# Side-chain requirements for a minibinder against a cyanobacterial caspase family protein

A site that combines open β-strands, apolar surfaces and scattered charges poses a threefold chemical problem: a binder must pair with the backbone, cover the hydrophobic side chains and leave polar groups satisfied. The target here, a caspase family protein from Cyanophyceae (possibly one domain of it), presents such a site to a 77-residue minibinder. All structures and binding outcomes below are computed predictions, not experimental measurements.

Target sequence: MAKIALLVGVSEYLPEFPVLPSAVKDVEAMKEVLGNSKMGGFDEIKVLKNSNRQKIEEAIYDLFADWNKDDVLVFYFSGHGVLSRKGNLFLATPQTRKGQRGIVTPTAVGASFLQSEMNDSFSERLVVILDCCYSGAFTKGMIAKGYEKIRYSSRIRR

Starting binder: MRRLFERLAERAVSDYGRGFPGLDVAAVRTADGRVITIFFPRGISDEEALDFAALIQKAHRRLPFDPSEVLFYRRRR

A model of the two together, with the target as the first chain:
Amino acid sequence: MAKIALLVGVSEYLPEFPVLPSAVKDVEAMKEVLGNSKMGGFDEIKVLKNSNRQKIEEAIYDLFADWNKDDVLVFYFSGHGVLSRKGNLFLATPQTRKGQRGIVTPTAVGASFLQSEMNDSFSERLVVILDCCYSGAFTKGMIAKGYEKIRYSSRIRR
Amino acid sequence: MRRLFERLAERAVSDYGRGFPGLDVAAVRTADGRVITIFFPRGISDEEALDFAALIQKAHRRLPFDPSEVLFYRRRR
Repeated sequence: MAKIALLVGVSEYLPEFPVLPSAVKDVEAMKEVLGNSKMGGFDEIKVLKNSNRQKIEEAIYDLFADWNKDDVLVFYFSGHGVLSRKGNLFLATPQTRKGQRGIVTPTAVGASFLQSEMNDSFSERLVVILDCCYSGAFTKGMIAKGYEKIRYSSRIRR
Repeated sequence: MRRLFERLAERAVSDYGRGFPGLDVAAVRTADGRVITIFFPRGISDEEALDFAALIQKAHRRLPFDPSEVLFYRRRR
């Protein structure tokens, strides 16, 4: 059983997105915690900072390929999350730009690409962590019907 | 009346869940008040989800793990 992580941080953007200096710092903090044998105990951790879409998507492919059923695969992203014109989630890269019709989707990493790679994975133990800052308008959100909300007290879980 | 964390978590889960519909989700509050979302495409136990939440809170380095600042949203079958 292996624990494998890909940590992606994007702090630098074209002018239409605010810079996020904390994003790459949060990636380093996550790397430290995941890599510590007394904490996360992860066996392999890949870090991408301010990488373009192709590099990020290739790393996502590598993360989810070639592992076993019981291996733990973690994708962490810190940066801007952006909705396309059609309301689909994208993870912004340093080259992500906006056109007349919203973000230019080929310049960002689609959540749909991430889902497709996860669906092809042999692992049953997949985790996606989004430490995102929306830079566009948020839609009014509702918890989907059919979800159970679970709270824990300060005591150990029940 | 819902607490601020619960309102922020519901918003984050709703917004980011558009990319991952139907998945179990944990919302974790960090020491600086941000909400981080964790999606589990193949599901996860409560214990493992709390372990990830604790790692996330520890990465922010200021506070011991506080499970009251974690909310799970699980699909009903």

Strands 2 and 3 of the binder pair with the target backbone, while helices 1 and 2 contribute side-chain contacts. Each variant is made from, and compared with, the best design so far, called the template. Residues belong to the binder unless assigned to the target.

## Helix 2 and strand 2

With phenylalanine in place of Ala59 and tyrosine in place of Phe72, the predicted interaction suffers severely. Ala59, in helix 2, rests against target Ala29, Met30 and Val33, and the new ring also reaches target Asp26. Position 72, in strand 3, keeps its contacts with target Ile150 and Tyr152. Crowding at position 59 is plausible, although neither mutation is tested alone.

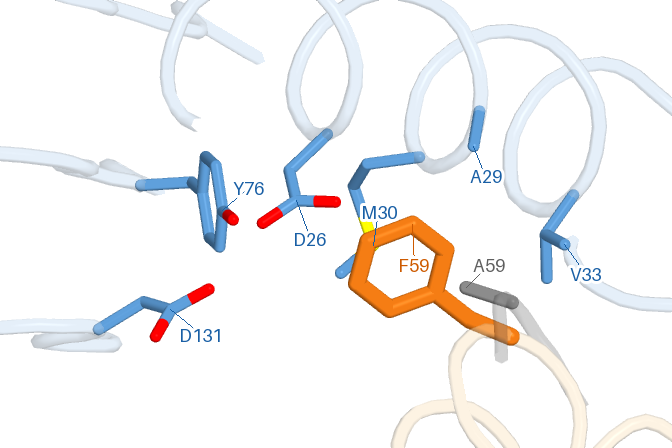
Phenylalanine (orange) in place of Ala59 (gray), with target Asp26, Ala29, Met30 and Val33 in blue. Dashes in these pictures mark polar contacts in a single prediction; some don't hold up in repeat predictions, and the text doesn't count them.

Tryptophan in place of Arg34, with tyrosine in place of Phe39, leaves a far weaker predicted binder. In the template's strand 2, Arg34 forms salt bridges with target Asp26 and Asp131, and Phe39 lies against target Val128 and Leu130. The variant cannot be placed reliably on the target, so its contacts offer no explanation.

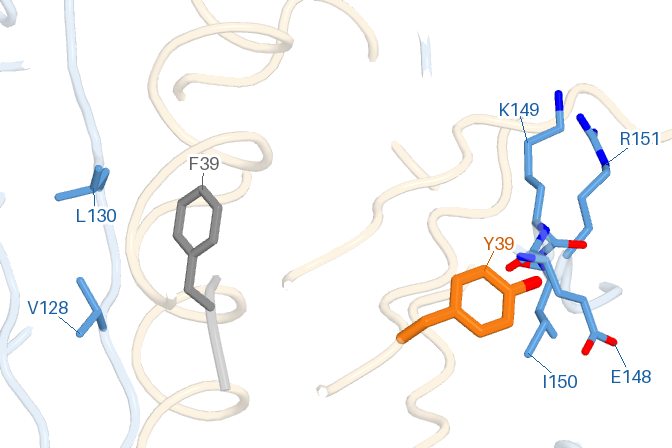
Tyrosine in place of Phe39, overlaid on the template's pose, with target Val128 and Leu130.

The binder with glycine in place of Leu55 is a much weaker predicted hit than the template. From helix 2, leucine covers target Val33, Met39 and Gly40, whereas glycine only grazes the valine. The cost probably reflects lost hydrophobic burial together with glycine's tendency to destabilize helices.

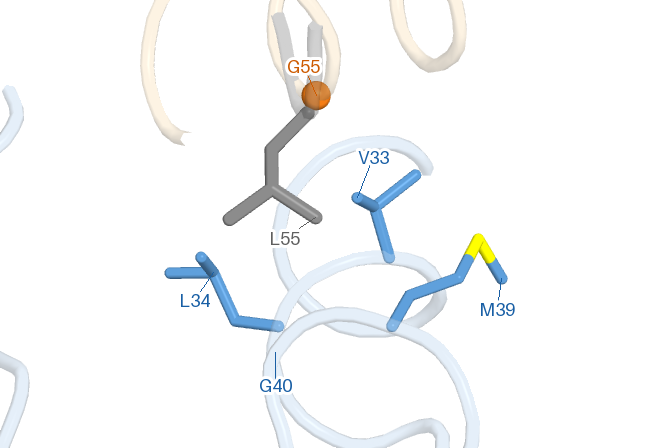
Glycine in place of Leu55, with target Val33, Met39 and Gly40.

With threonine in place of Phe52, modelled binding drops. This helix 2 ring sits against target Phe42, Val74 and Val127, but threonine finds no lasting partner. It is probably too short and too polar for this hydrophobic patch.

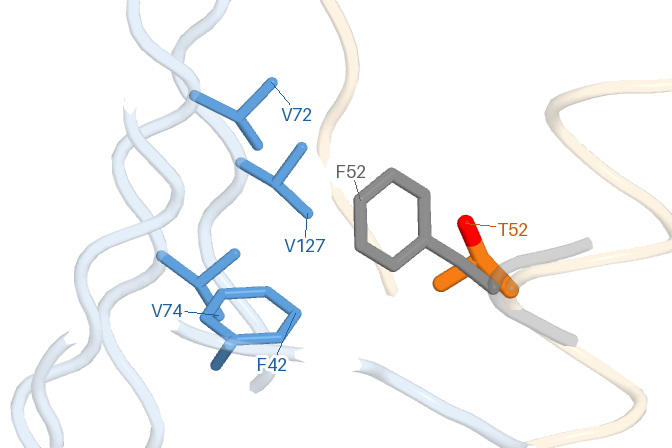
Threonine in place of Phe52, with target Phe42, Val72, Val74 and Val127.

With valine in place of Ile38 and methionine in place of Phe52, the predicted interaction is essentially unaffected. Valine preserves the strand 2 contact with target Ile129, and methionine trades the ring's partners for that same isoleucine. A long apolar chain thus seems able to serve at position 52, but the template is retained.

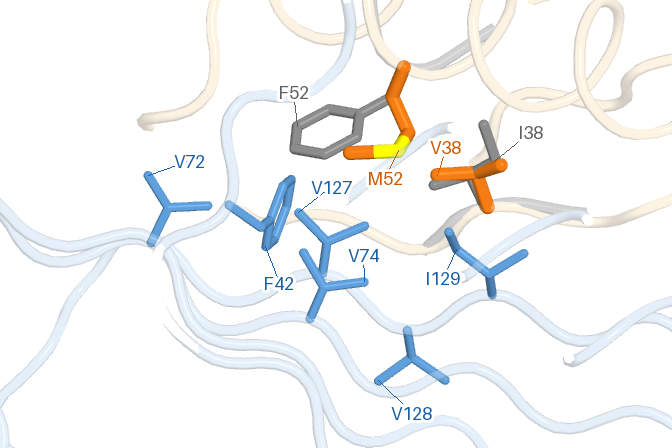
Methionine in place of Phe52 and valine in place of Ile38, with target Phe42, Val127 and Ile129.

## The end of helix 1, strand 2 and their loops

Histidine in place of Arg18, with valine in place of Pro41, makes the binder far weaker in prediction. The helix 1 contact between position 18 and target Gly87 becomes marginal, and loop position 41 moves from target Leu126 to Val127. Strand 2 also rearranges its contacts, with Arg34 losing its salt bridge to target Asp131. Altered strand pairing may be responsible, though either mutation could cause it.

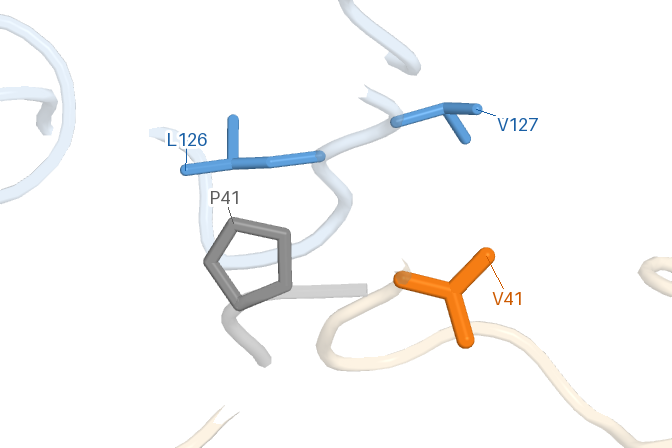
Valine in place of Pro41, with the template overlaid on the new pose beside target Leu126 and Val127.

The variant with asparagine in place of Ile36 is predicted to be a hit comparable to the template, and is not kept. Isoleucine on strand 2 abuts target Asp131, and the amide adds a hydrogen bond to that contact. The bond may merely repay the cost of removing water from the amide.

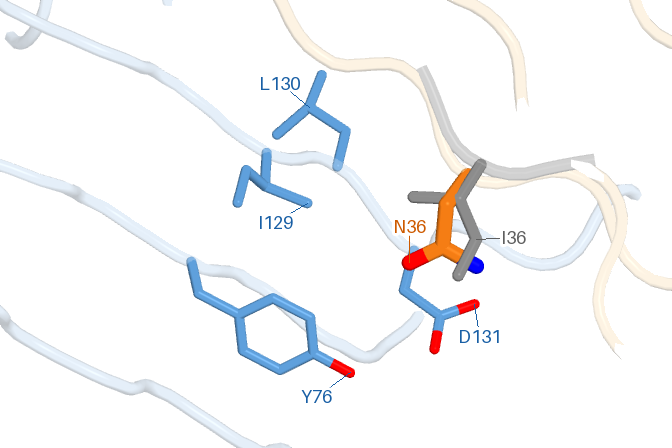
Asparagine in place of Ile36, with target Tyr76, Ile129, Leu130 and Asp131.

With glutamate in place of Phe20, computed binding falls. The loop phenylalanine nestles among target Ala111, Leu114, Met118, Val128 and Leu130. Glutamate holds no consistent contact and the binder shifts its pose, presumably because a carboxylate is costly to bury in an apolar pocket.

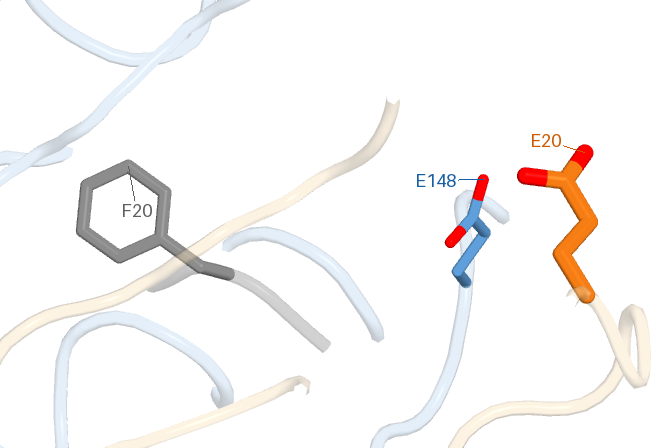
Glutamate in place of Phe20, with the template overlaid on the new pose and target Glu148 drawn.

## Helix 1 and the paired strands

With alanine in place of Arg75, the predicted interaction benefits. Both side chains touch target Tyr147 from strand 3, so the long cationic chain appears dispensable. Elsewhere, Asp15 gains a hydrogen bond to the backbone of target Thr139, while Glu10 loses its salt bridge to target Lys149. These exchanges do not clearly explain the gain. The variant becomes the template.

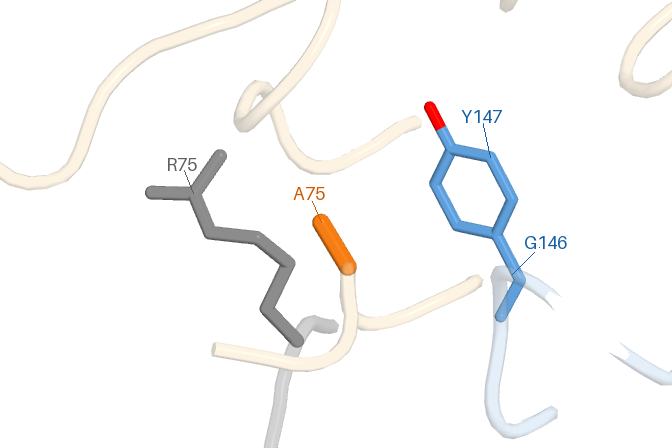
Alanine in place of Arg75, with target Gly146 and Tyr147.

Tyrosine in place of Ser14 leaves an about equally good predicted binder, and serine is retained. This helix 1 position exchanges target Ile143 for Met142 and Ala144, while neighbouring Asp15 loses its hydrogen bonds to target Thr139. Gains and losses may cancel.

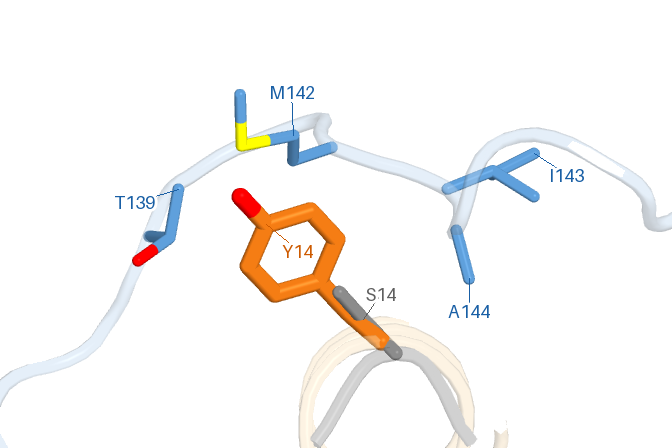
Tyrosine in place of Ser14, with target Thr139, Met142, Ile143 and Ala144.

The binder with methionine in place of Val13 and valine in place of Thr37 is expected to be a far weaker hit than the template. In helix 1, methionine keeps target Tyr147 but moves from target Ile143 to Ala144, and Asp15 releases target Thr139. Valine preserves the strand 2 backbone bond to target Leu130 but lacks threonine's hydroxyl. These modest changes do not account for so large a loss.

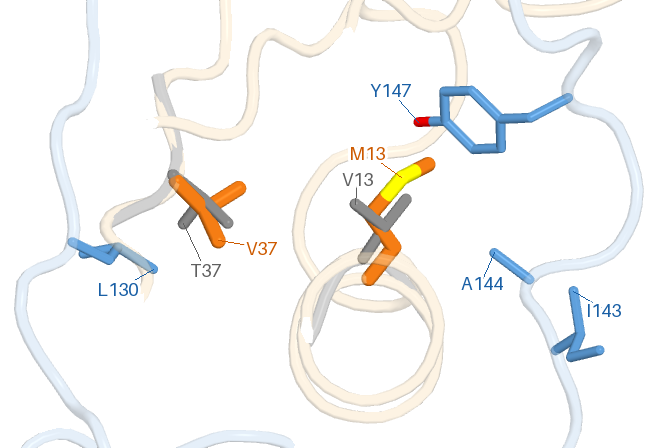
Valine in place of Thr37 and methionine in place of Val13, with target Leu130, Ile143, Ala144 and Tyr147.

With histidine in place of Arg76, modelled binding holds steady and the template stands. This residue, just beyond strand 3, still pairs with the backbone of target Gly146 and lies against target Tyr147. It loses a hydrogen bond to that tyrosine's backbone, apparently at little cost.

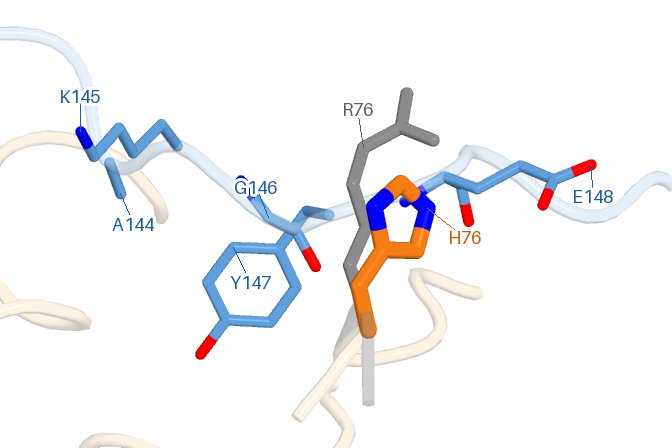
Histidine in place of Arg76, with target Gly146, Tyr147 and Glu148.

## Strand 2 and the surrounding contacts

With serine in place of Thr37 and lysine in place of Ile44, the predicted interaction suffers. Serine maintains the backbone bond to target Leu130. In the following loop, lysine gives up isoleucine's packing against target Arg125 and Val127 for a salt bridge to target Glu124. That may be a poor trade, although serine's lower preference for strands could also contribute.

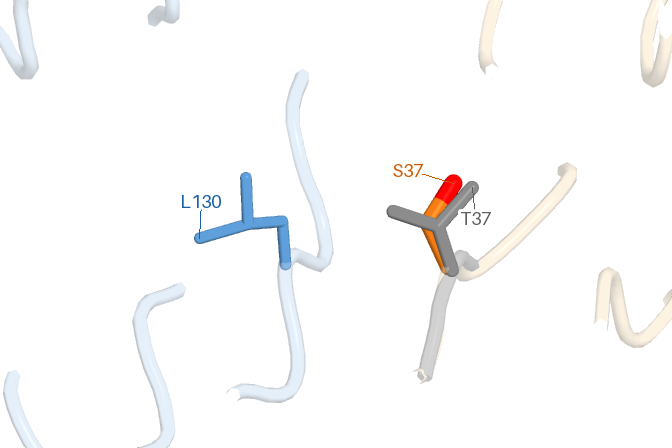
Serine in place of Thr37, with target Leu130.

Tyrosine in place of Arg34 leaves the binder about as good in prediction, and is not adopted. The salt bridges to target Asp26 and Asp131 vanish, and tyrosine makes no persistent contact of its own. These ion pairs therefore seem to contribute little, as is common when water competes for the charges.

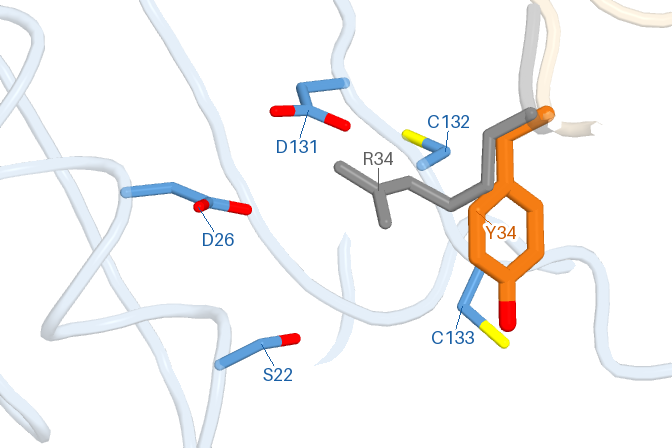
Tyrosine in place of Arg34, with target Asp26 and Asp131.

The variant with lysine in place of Arg18 and isoleucine in place of Phe39 is a weaker predicted hit than the template. Lysine, like arginine, only brushes target Gly87. Isoleucine retains the backbone bond to target Val128 and touches both that valine and target Leu130. The local contacts leave the decline unexplained.

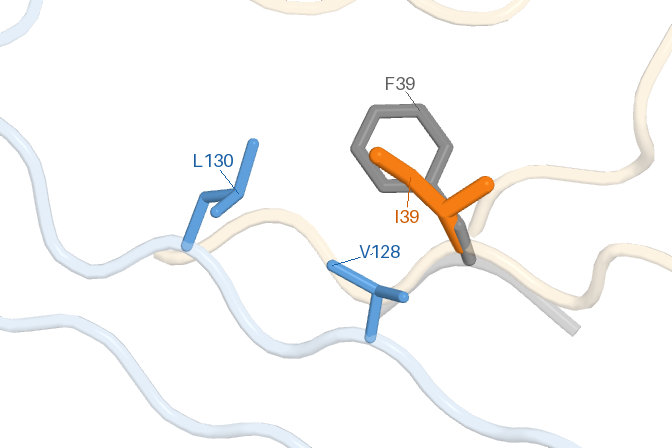
Isoleucine in place of Phe39, with target Val128 and Leu130.

With valine in place of Arg18 and threonine in place of Phe39, computed binding stays level, and the template is unchanged. Valine skims target Gly87, while threonine keeps the backbone bond to target Val128 but loses contact with target Leu130. In this combination at least, neither the arginine nor the aromatic ring appears essential.

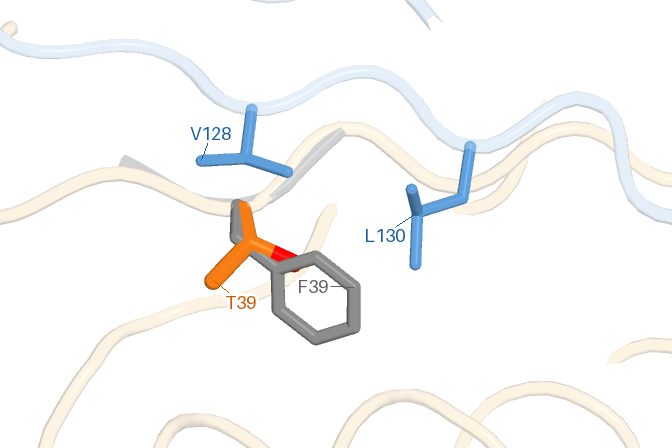
Threonine in place of Phe39, with target Val128 and Leu130.

With tryptophan in place of both Thr37 and Tyr73, the predicted interaction suffers. Position 37 still pairs with target Leu130. On strand 3, position 73 keeps target Tyr147 and Lys149 but exchanges target Ile143 for Glu148, and the salt bridge to that lysine passes from binder Glu6 to Glu10. Either indole may be too bulky for its surroundings.

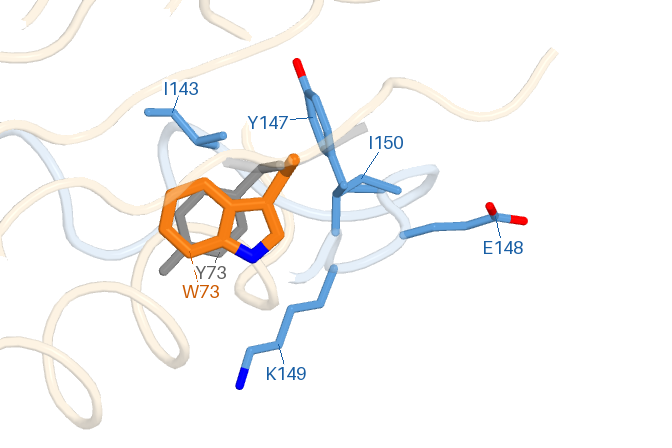
Tryptophan in place of Tyr73, with target Ile143, Tyr147, Glu148 and Lys149.

Alanine in place of Gly19, with threonine in place of Pro41, yields a stronger predicted binder, and both mutations are kept. The original residues scarcely reach the target. Alanine, in helix 1, now meets target Leu89 and hydrogen-bonds through its backbone to target Gln115. Threonine offers the hydroxyl and backbone NH that proline lacks, and bonds to the backbones of target Glu124 and Leu126, while Gly43 newly pairs with target Glu124. Extended strand pairing and a steadier helix may both help, but their shares cannot be separated.

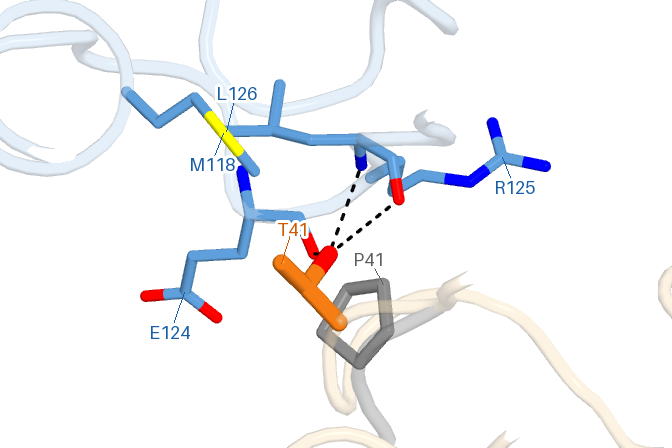
Threonine in place of Pro41, with target Glu124, Arg125 and Leu126.

## The interface as a whole

The best predicted design carries alanine in place of Gly19, threonine in place of Pro41 and alanine in place of Arg75.

Final binder: MRRLFERLAERAVSDYGRAFPGLDVAAVRTADGRVITIFFTRGISDEEALDFAALIQKAHRRLPFDPSEVLFYRARR

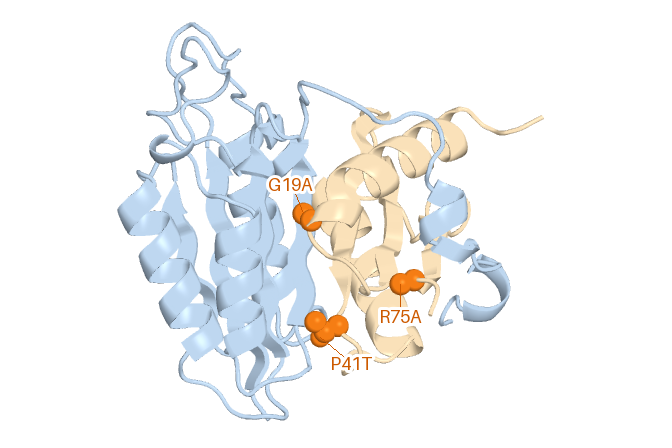
The final complex, with the target pale blue, the binder pale orange and the side chains that differ from the start as orange spheres.

The predictions favor a binder that pairs strand 2 and its following loop with target Glu124 to Leu130, and strand 3 and its tail with target Gly146 to Ile150. Around this backbone framework, they favor substantial apolar side chains: phenylalanine at position 20, leucine at 55, and phenylalanine or perhaps methionine at 52. Alanine suits position 75, and alanine at 19 with threonine at 41 is favored as a pair. Positions 14, 34, 36 and 76 tolerate the single mutations tried, so a polar contact gained or lost there need not change predicted affinity.

The clearest changes to avoid are a negative charge at position 20, a short polar residue at 52 and glycine at 55. Extra bulk at 13, 59 or 73, valine at 41, and replacement of Thr37 or Ile44 also warrant caution, although each is disfavored only in combination with another mutation.